An arginine in a loop of the target, a DUF3060 domain-containing protein from Luteimonas, stands out at this binding site: it faces acidic, basic and nonpolar side chains of the starting 63-residue minibinder.

Target: MRRPALRSPAPLTAGLLVAALAACGGPADDAPIAADNATSPATPGTLRDPASGAPCAGRDVHVTRDAFRIVLDGACGAVLVTASRGAINVDHATSLRVAGDHVTVLNRRVGDVEVTGSDNTLNLTEAGEVRIGGDRNTVLARNVTSVEFEGAGNTVDPSNAPDVHDDGRDNRVL

Starting binder: MKIKKYILRVYNKKGKLLFEMIIKGRNKEDALEQDKKKGMIDEALKAGGYDYKDITIIIEEEK

That arginine, R142, borders a row of target strands bearing nonpolar L106 and L140 and charged R69 and D157. The binder meets them with two strands, its second helix and nearby loops. All structures and effects described here are computed predictions, not measurements. Each design makes replacements in the incumbent, the best binder so far, and is compared with it.

## Design 1

Q: What does K16F+K28R+A47S+K63Y do to the starting binder?

A: Predicted affinity falls. Binder loop residue 16 loses its salt bridge to target D73, a plausible cause, though the replacements are not separated and the pose moves. In the second helix, S47 keeps alanine's contacts with target S52 and R69. Binder positions 28 and 63 have no lasting contact before or after.

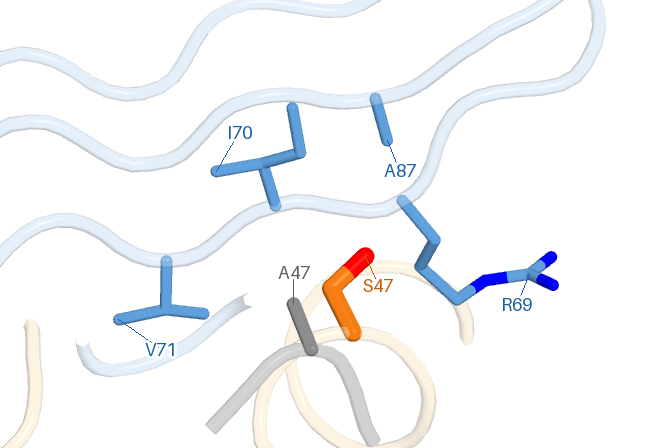
A47S is shown with the old side chain gray, the new one orange, and target R69, I70, V71 and A87 blue. Here and below, any dashes link polar atoms that lie close in one sampled model; the description keeps to bonds found in a majority of the models.

## Design 2

Q: How does K46N, in the second helix, fare?

A: Predicted affinity is about the same, and the incumbent stays. Although the binder shifts, asparagine only grazes target R69, as lysine does.

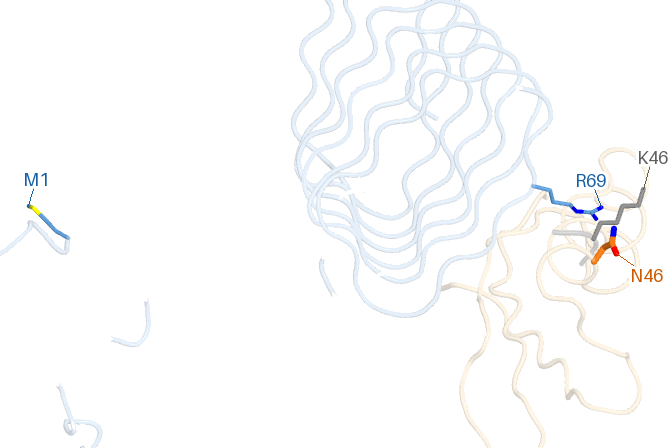
K46N is shown with target M1 and R69.

## Design 3

Q: What follows from E62V, in the binder's C-terminal loop?

A: This design is expected to be a stronger binder, and E62V is carried forward. Glutamate forms a salt bridge with target R142 and a hydrogen bond with target S159. Valine gives up both but still rests against the arginine. The pose adjusts: binder K5 meets target L140 while losing some hydrogen bonds, and binder E20 settles against target T125. Better packing may outweigh the lost polar contacts.

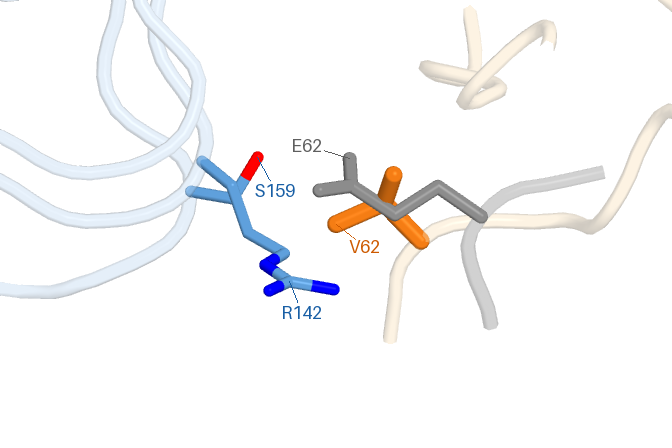
E62V appears beside target R142 and S159.

## Design 4

Q: What about V62W at the same position?

A: The modelled interaction gets much weaker. Tryptophan still touches target R142 and hydrogen-bonds to target S159, but the packing just gained by binder K5 and E20 disappears. The large ring may disturb the fit that valine allows.

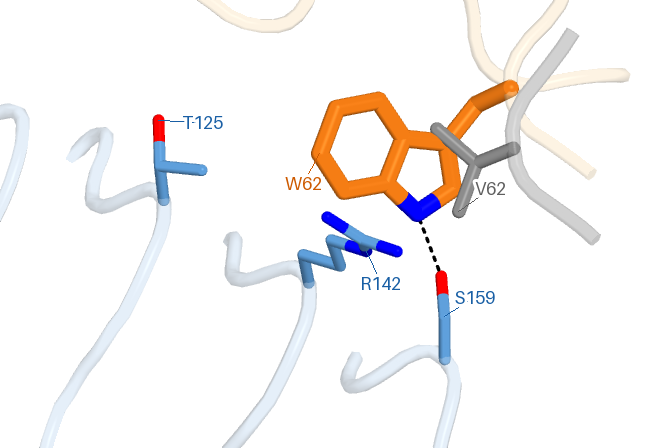
V62W is drawn with target T125, R142 and S159.

## Design 5

Q: How does the binder respond to F19L+A47N+Y50S+K63Y?

A: It is predicted to bind far worse. In the incumbent, F19 lies against target L106, A47 meets target S52 and R69, and Y50 skims target V71. The variant cannot be placed reliably, so no single replacement can be blamed.

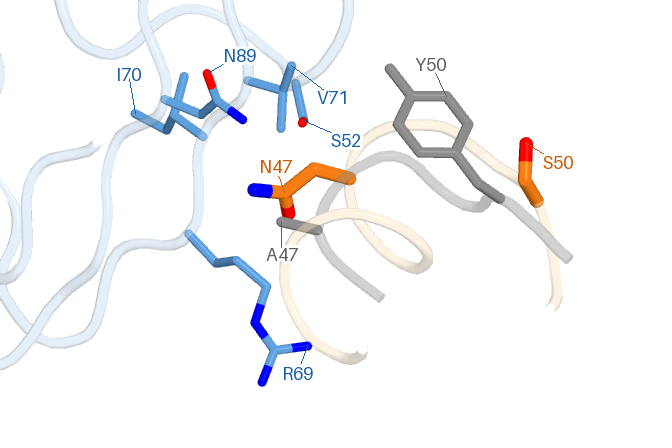
A47N+Y50S is laid onto the earlier pose, near target S52, R69, V71 and N89.

## Design 6

Q: What is the effect of E20S+M40I, in the second strand and second helix?

A: Predicted affinity falls sharply. Binder E20 lies along target R108 and hydrogen-bonds to target T125, whereas the short serine hardly reaches either. Binder residue 40 moves from target T104 to L106. Lost reach at position 20 is a likely contributor, though not isolated.

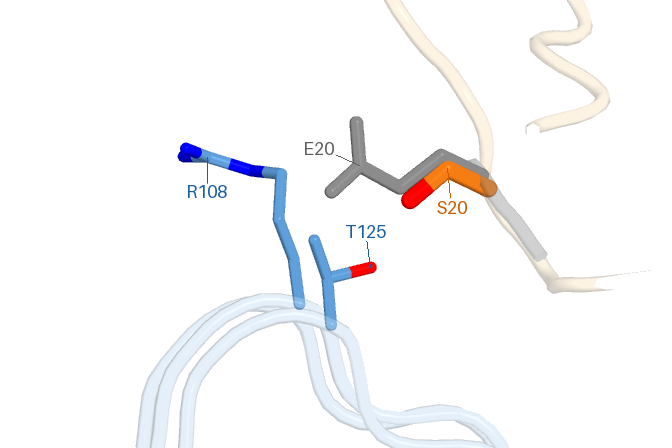
E20S is shown with target R108 and T125.

## Design 7

Q: Where does E20N+Y50L lead?

A: The pair is predicted to be very harmful. Binder N20 keeps the contact with target R108 and the hydrogen bond to target T125, but loses its snug fit against the threonine and carries no charge to complement the arginine. Binder loop residue 50 also loses its faint contact with target V71. Either replacement could matter.

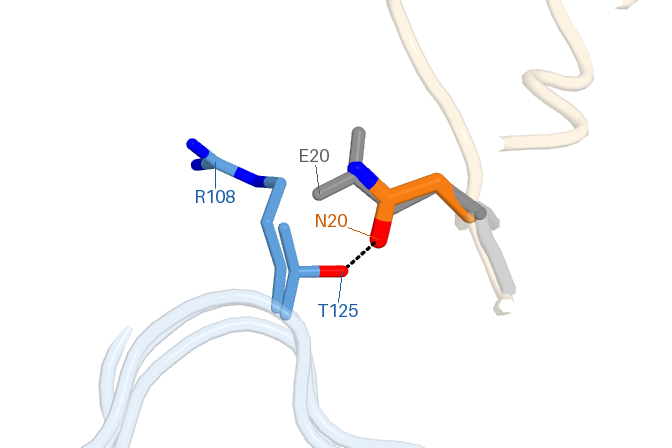
E20N appears beside target R108 and T125.

## Design 8

Q: And E20D+E43W?

A: A much weaker binder is expected. Aspartate preserves the charge and the hydrogen bond to target T125, but this shorter side chain no longer nestles against it. In the helix, W43 trades a salt bridge with target R69 for packing against target R69, A87 and I88. The pose also changes, leaving the cause uncertain.

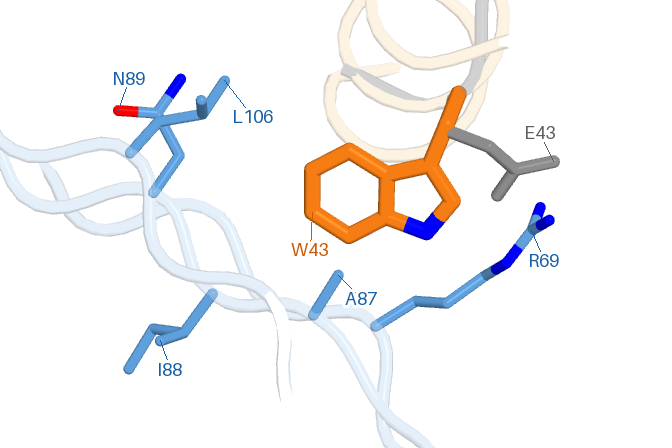
E43W is shown near target R69, A87 and I88, with the old binder laid onto the new pose.

## Design 9

Q: What happens with I22D, in the second strand?

A: Predicted affinity falls steeply, and no dependable pose emerges. Binder I22 makes a backbone hydrogen bond to target N123 and covers target L140 and A141. Burying a carboxylate against that nonpolar patch is probably costly.

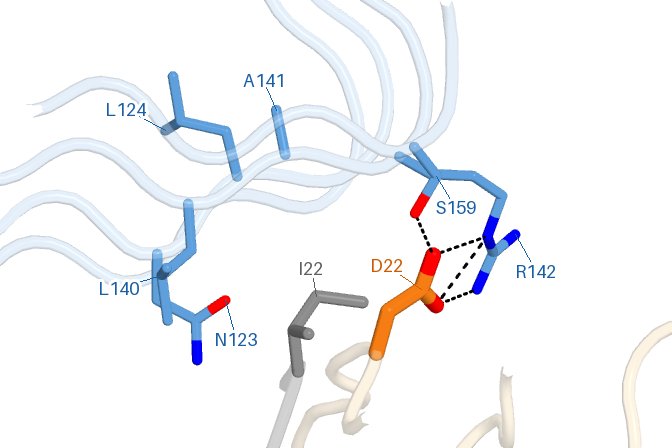
I22D is drawn among target N123, L140, A141 and R142.

## Design 10

Q: What does K16M do in the binder's loop?

A: It is predicted to be very harmful. Methionine is long like lysine but uncharged, so the salt bridge to target D73 vanishes with nothing in its place. Binder K5 also leaves target L140. Together with design 1, this suggests that the positive charge matters.

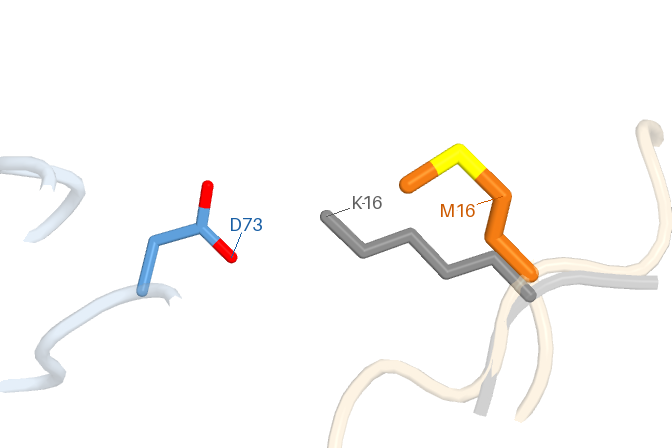
K16M is shown with target D73.

## Design 11

Q: How does I22T compare with the incumbent?

A: The design is predicted to bind much worse. Threonine retains the backbone bond to target N123 and touches target L140, but loses target A141, while binder K5 loosens against target L140 and D157. Branching alone seems insufficient when the side chain is both smaller and more polar.

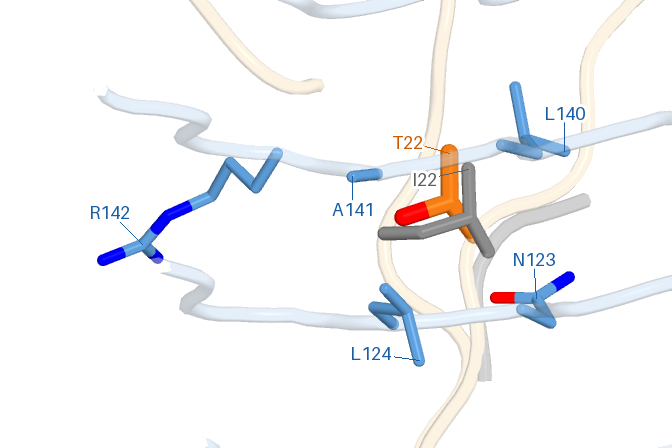
I22T appears with target N123, L140 and A141.

## Design 12

Q: What comes of F19Y+I22K+K46L+A47G?

A: The modelled interaction gets far weaker, with no trustworthy placement. Lysine would bring a charge to the patch at target L140 and A141, tyrosine adds a hydroxyl near target L106, and glycine can loosen a helix. Their individual effects are unknown.

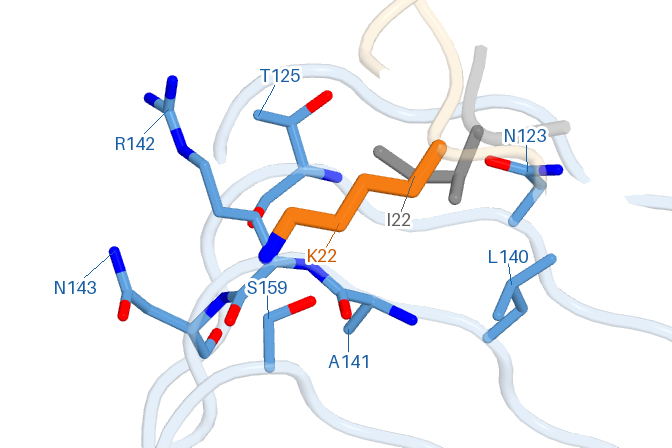
I22K is laid onto the earlier pose, near target N123, L140, A141 and R142.

## Design 13

Q: How does K5I, in the first strand, turn out?

A: Predicted affinity falls a long way. Binder K5 touches target L140, forms a salt bridge with target D157 and hydrogen-bonds to the backbone of target P158. Isoleucine cannot make those polar links and touches only target S159. The binder shifts, and its K24 engages target D157 more closely, apparently without compensating.

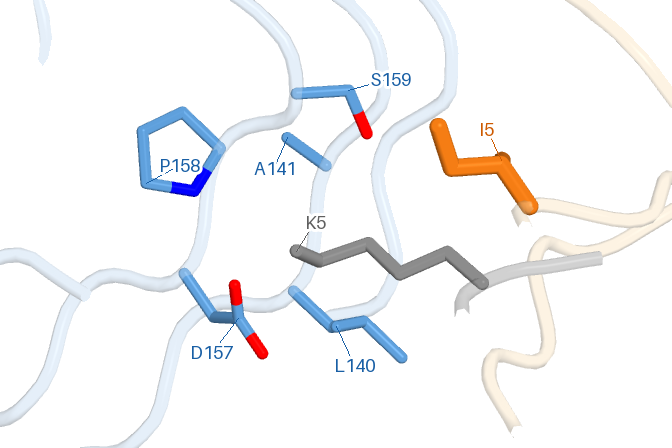
K5I is drawn with target L140, D157, P158 and S159.

## Design 14

Q: What is the result of D51E, in a binder loop?

A: It is predicted to be harmless but no real gain, so the incumbent stays. Neither acid makes lasting contact with the target.

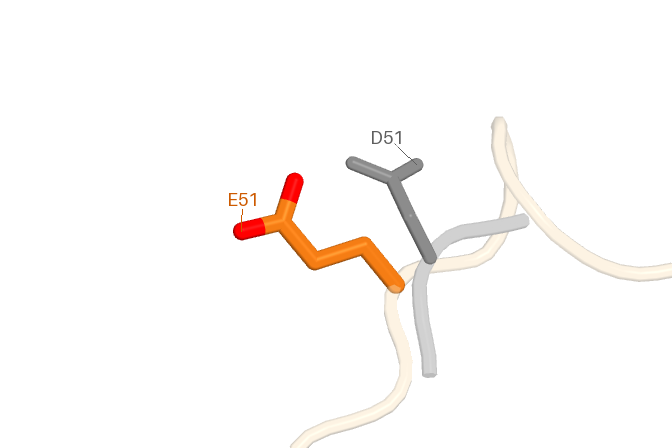
D51E is shown with no target residue close enough to draw.

## Design 15

Q: What does K5R bring?

A: This design is expected to be a weaker binder. Arginine keeps the salt bridge to target D157 and the bond to the backbone of target P158, but leans on target S159 instead of L140 and D157. The penalty is milder than with isoleucine, suggesting that both charge and shape count.

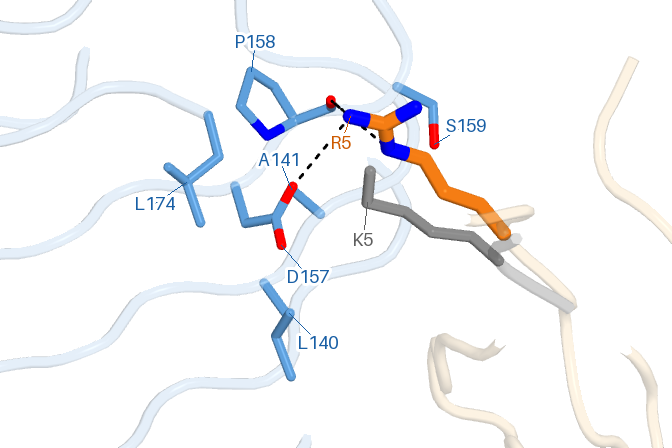
K5R appears beside target L140, D157, P158 and S159.

## Design 16

Q: How does M21N+I22F+A44K+V62Y perform?

A: It is predicted to bind far worse, and its pose is unresolved. Binder M21 and, marginally, A44 touch target L106 in the incumbent, and both become polar. Positions 22 and 62 gain bulky rings. Mismatched polarity and crowding are both possible explanations.

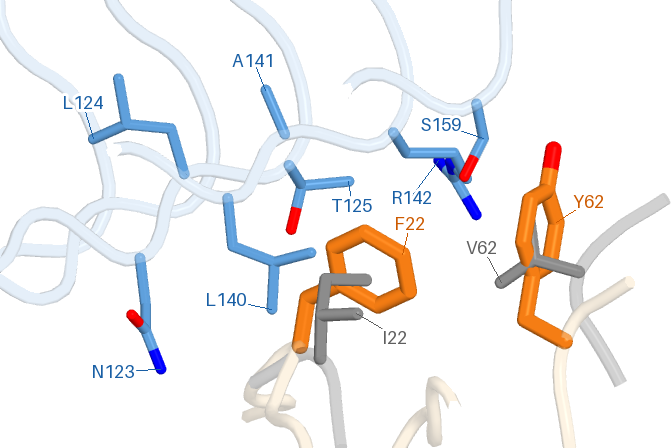
I22F+V62Y is shown with target N123, L140, R142 and S159.

## Design 17

Q: What does K46N+A47I do in the second helix?

A: Predicted affinity rises, and both replacements join the incumbent. In a shifted pose, binder N46 hydrogen-bonds to target R69, which lysine only brushes. Binder I47 loses alanine's backbone bond to target S52 but reaches beyond target R69 to V71 and A87. Since K46N alone is neutral in design 2, the added nonpolar contact probably helps, though the two may cooperate.

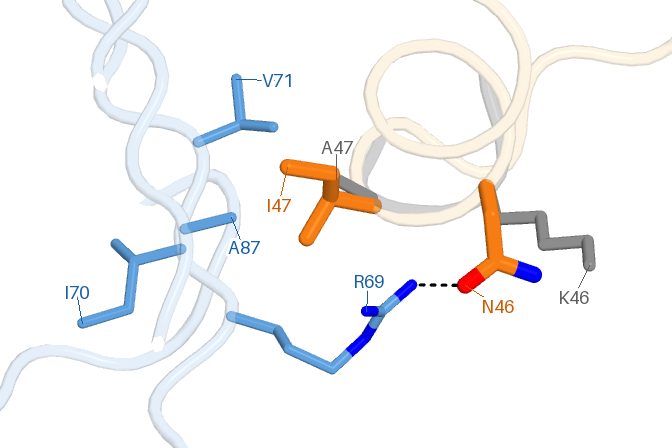
K46N+A47I is drawn with target R69, I70, V71 and A87.

## Design 18

Q: What about M40L+E43K, in the same helix?

A: The modelled interaction is essentially unchanged, and the pair is not adopted here. Binder residue 40 moves from target T121 to N123. K43 keeps glutamate's contact with target A87 and adds a hydrogen bond to target T104. Binder L18 gains a backbone bond to target N89, while I47 leaves target R69, so gains and losses may cancel.

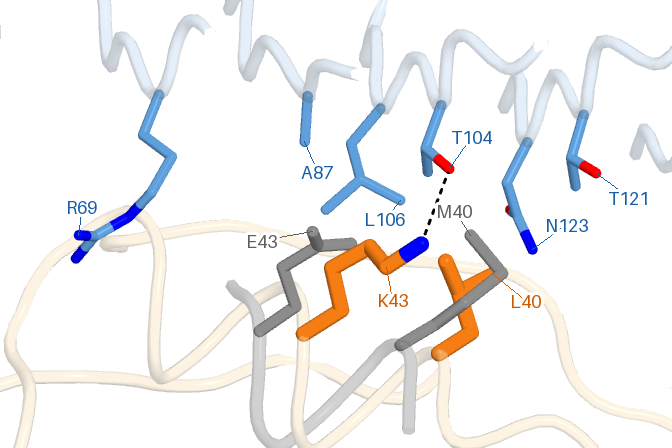
M40L+E43K appears with target A87, T104, T121 and N123.

## Design 19

Q: What follows from I22V+M40L+E43K+Y52E?

A: The design is predicted to bind better and becomes the incumbent. Binder V22 keeps isoleucine's contacts with target N123, L140 and A141 and adds target R142. L40 moves from target T121 to L106 and N123, K43 bonds to target T104, and binder loop residue 52 still has no lasting contact. Given design 18, the gain seems to need I22V, Y52E or both, but neither is isolated.

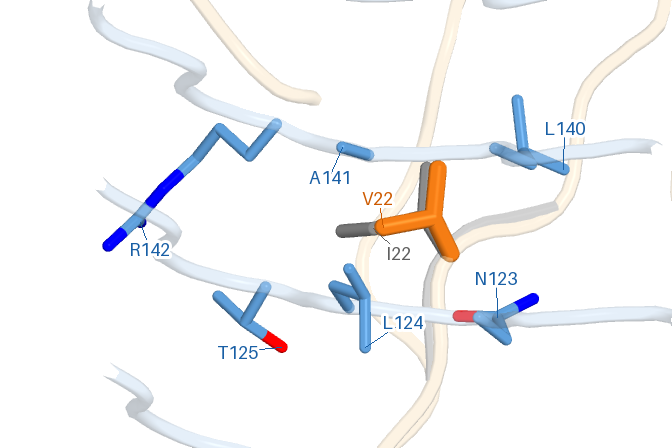
I22V is shown near target N123, L140, A141 and R142, with the old binder laid onto the new pose.

## What this target wants

The best design overall is design 19, which carries I22V+M40L+E43K+K46N+A47I+Y52E+E62V. Its interface is confidently modelled, and it is expected to be a far stronger binder than the start.

Final binder: MKIKKYILRVYNKKGKLLFEMVIKGRNKEDALEQDKKKGLIDKALNIGGYDEKDITIIIEEVK

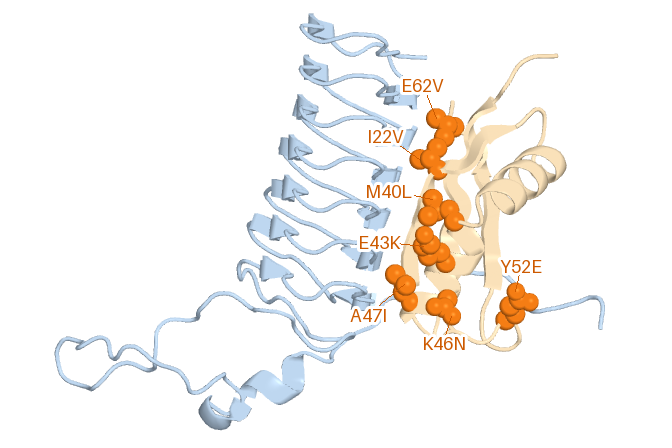
The final complex shows the target in pale blue, the binder in pale orange, and side chains that differ from the start as orange spheres.

The predictions favor a second binder strand held by backbone hydrogen bonds to target N89 and N123, with valine or isoleucine at position 22 over target L140 and A141. Binder F19 and L40 cover target L106 in the best model. Along the helix, the favored combination is a branched nonpolar residue at 47 against target V71 and A87, with asparagine at 46 bonding to target R69.

Around these contacts, the predictions favor lysine at binder position 5 for target D157, lysine at 16 for target D73, and probably glutamate at 20 for target R108 and T125, although that position is never changed alone. At 62, compact valine is preferred beside target R142, even over a salt bridge.

They argue against polar or charged side chains at binder position 22, a bulky ring at 62, replacing the lysines at 5 and 16, and, less certainly, shortening the side chain at 20.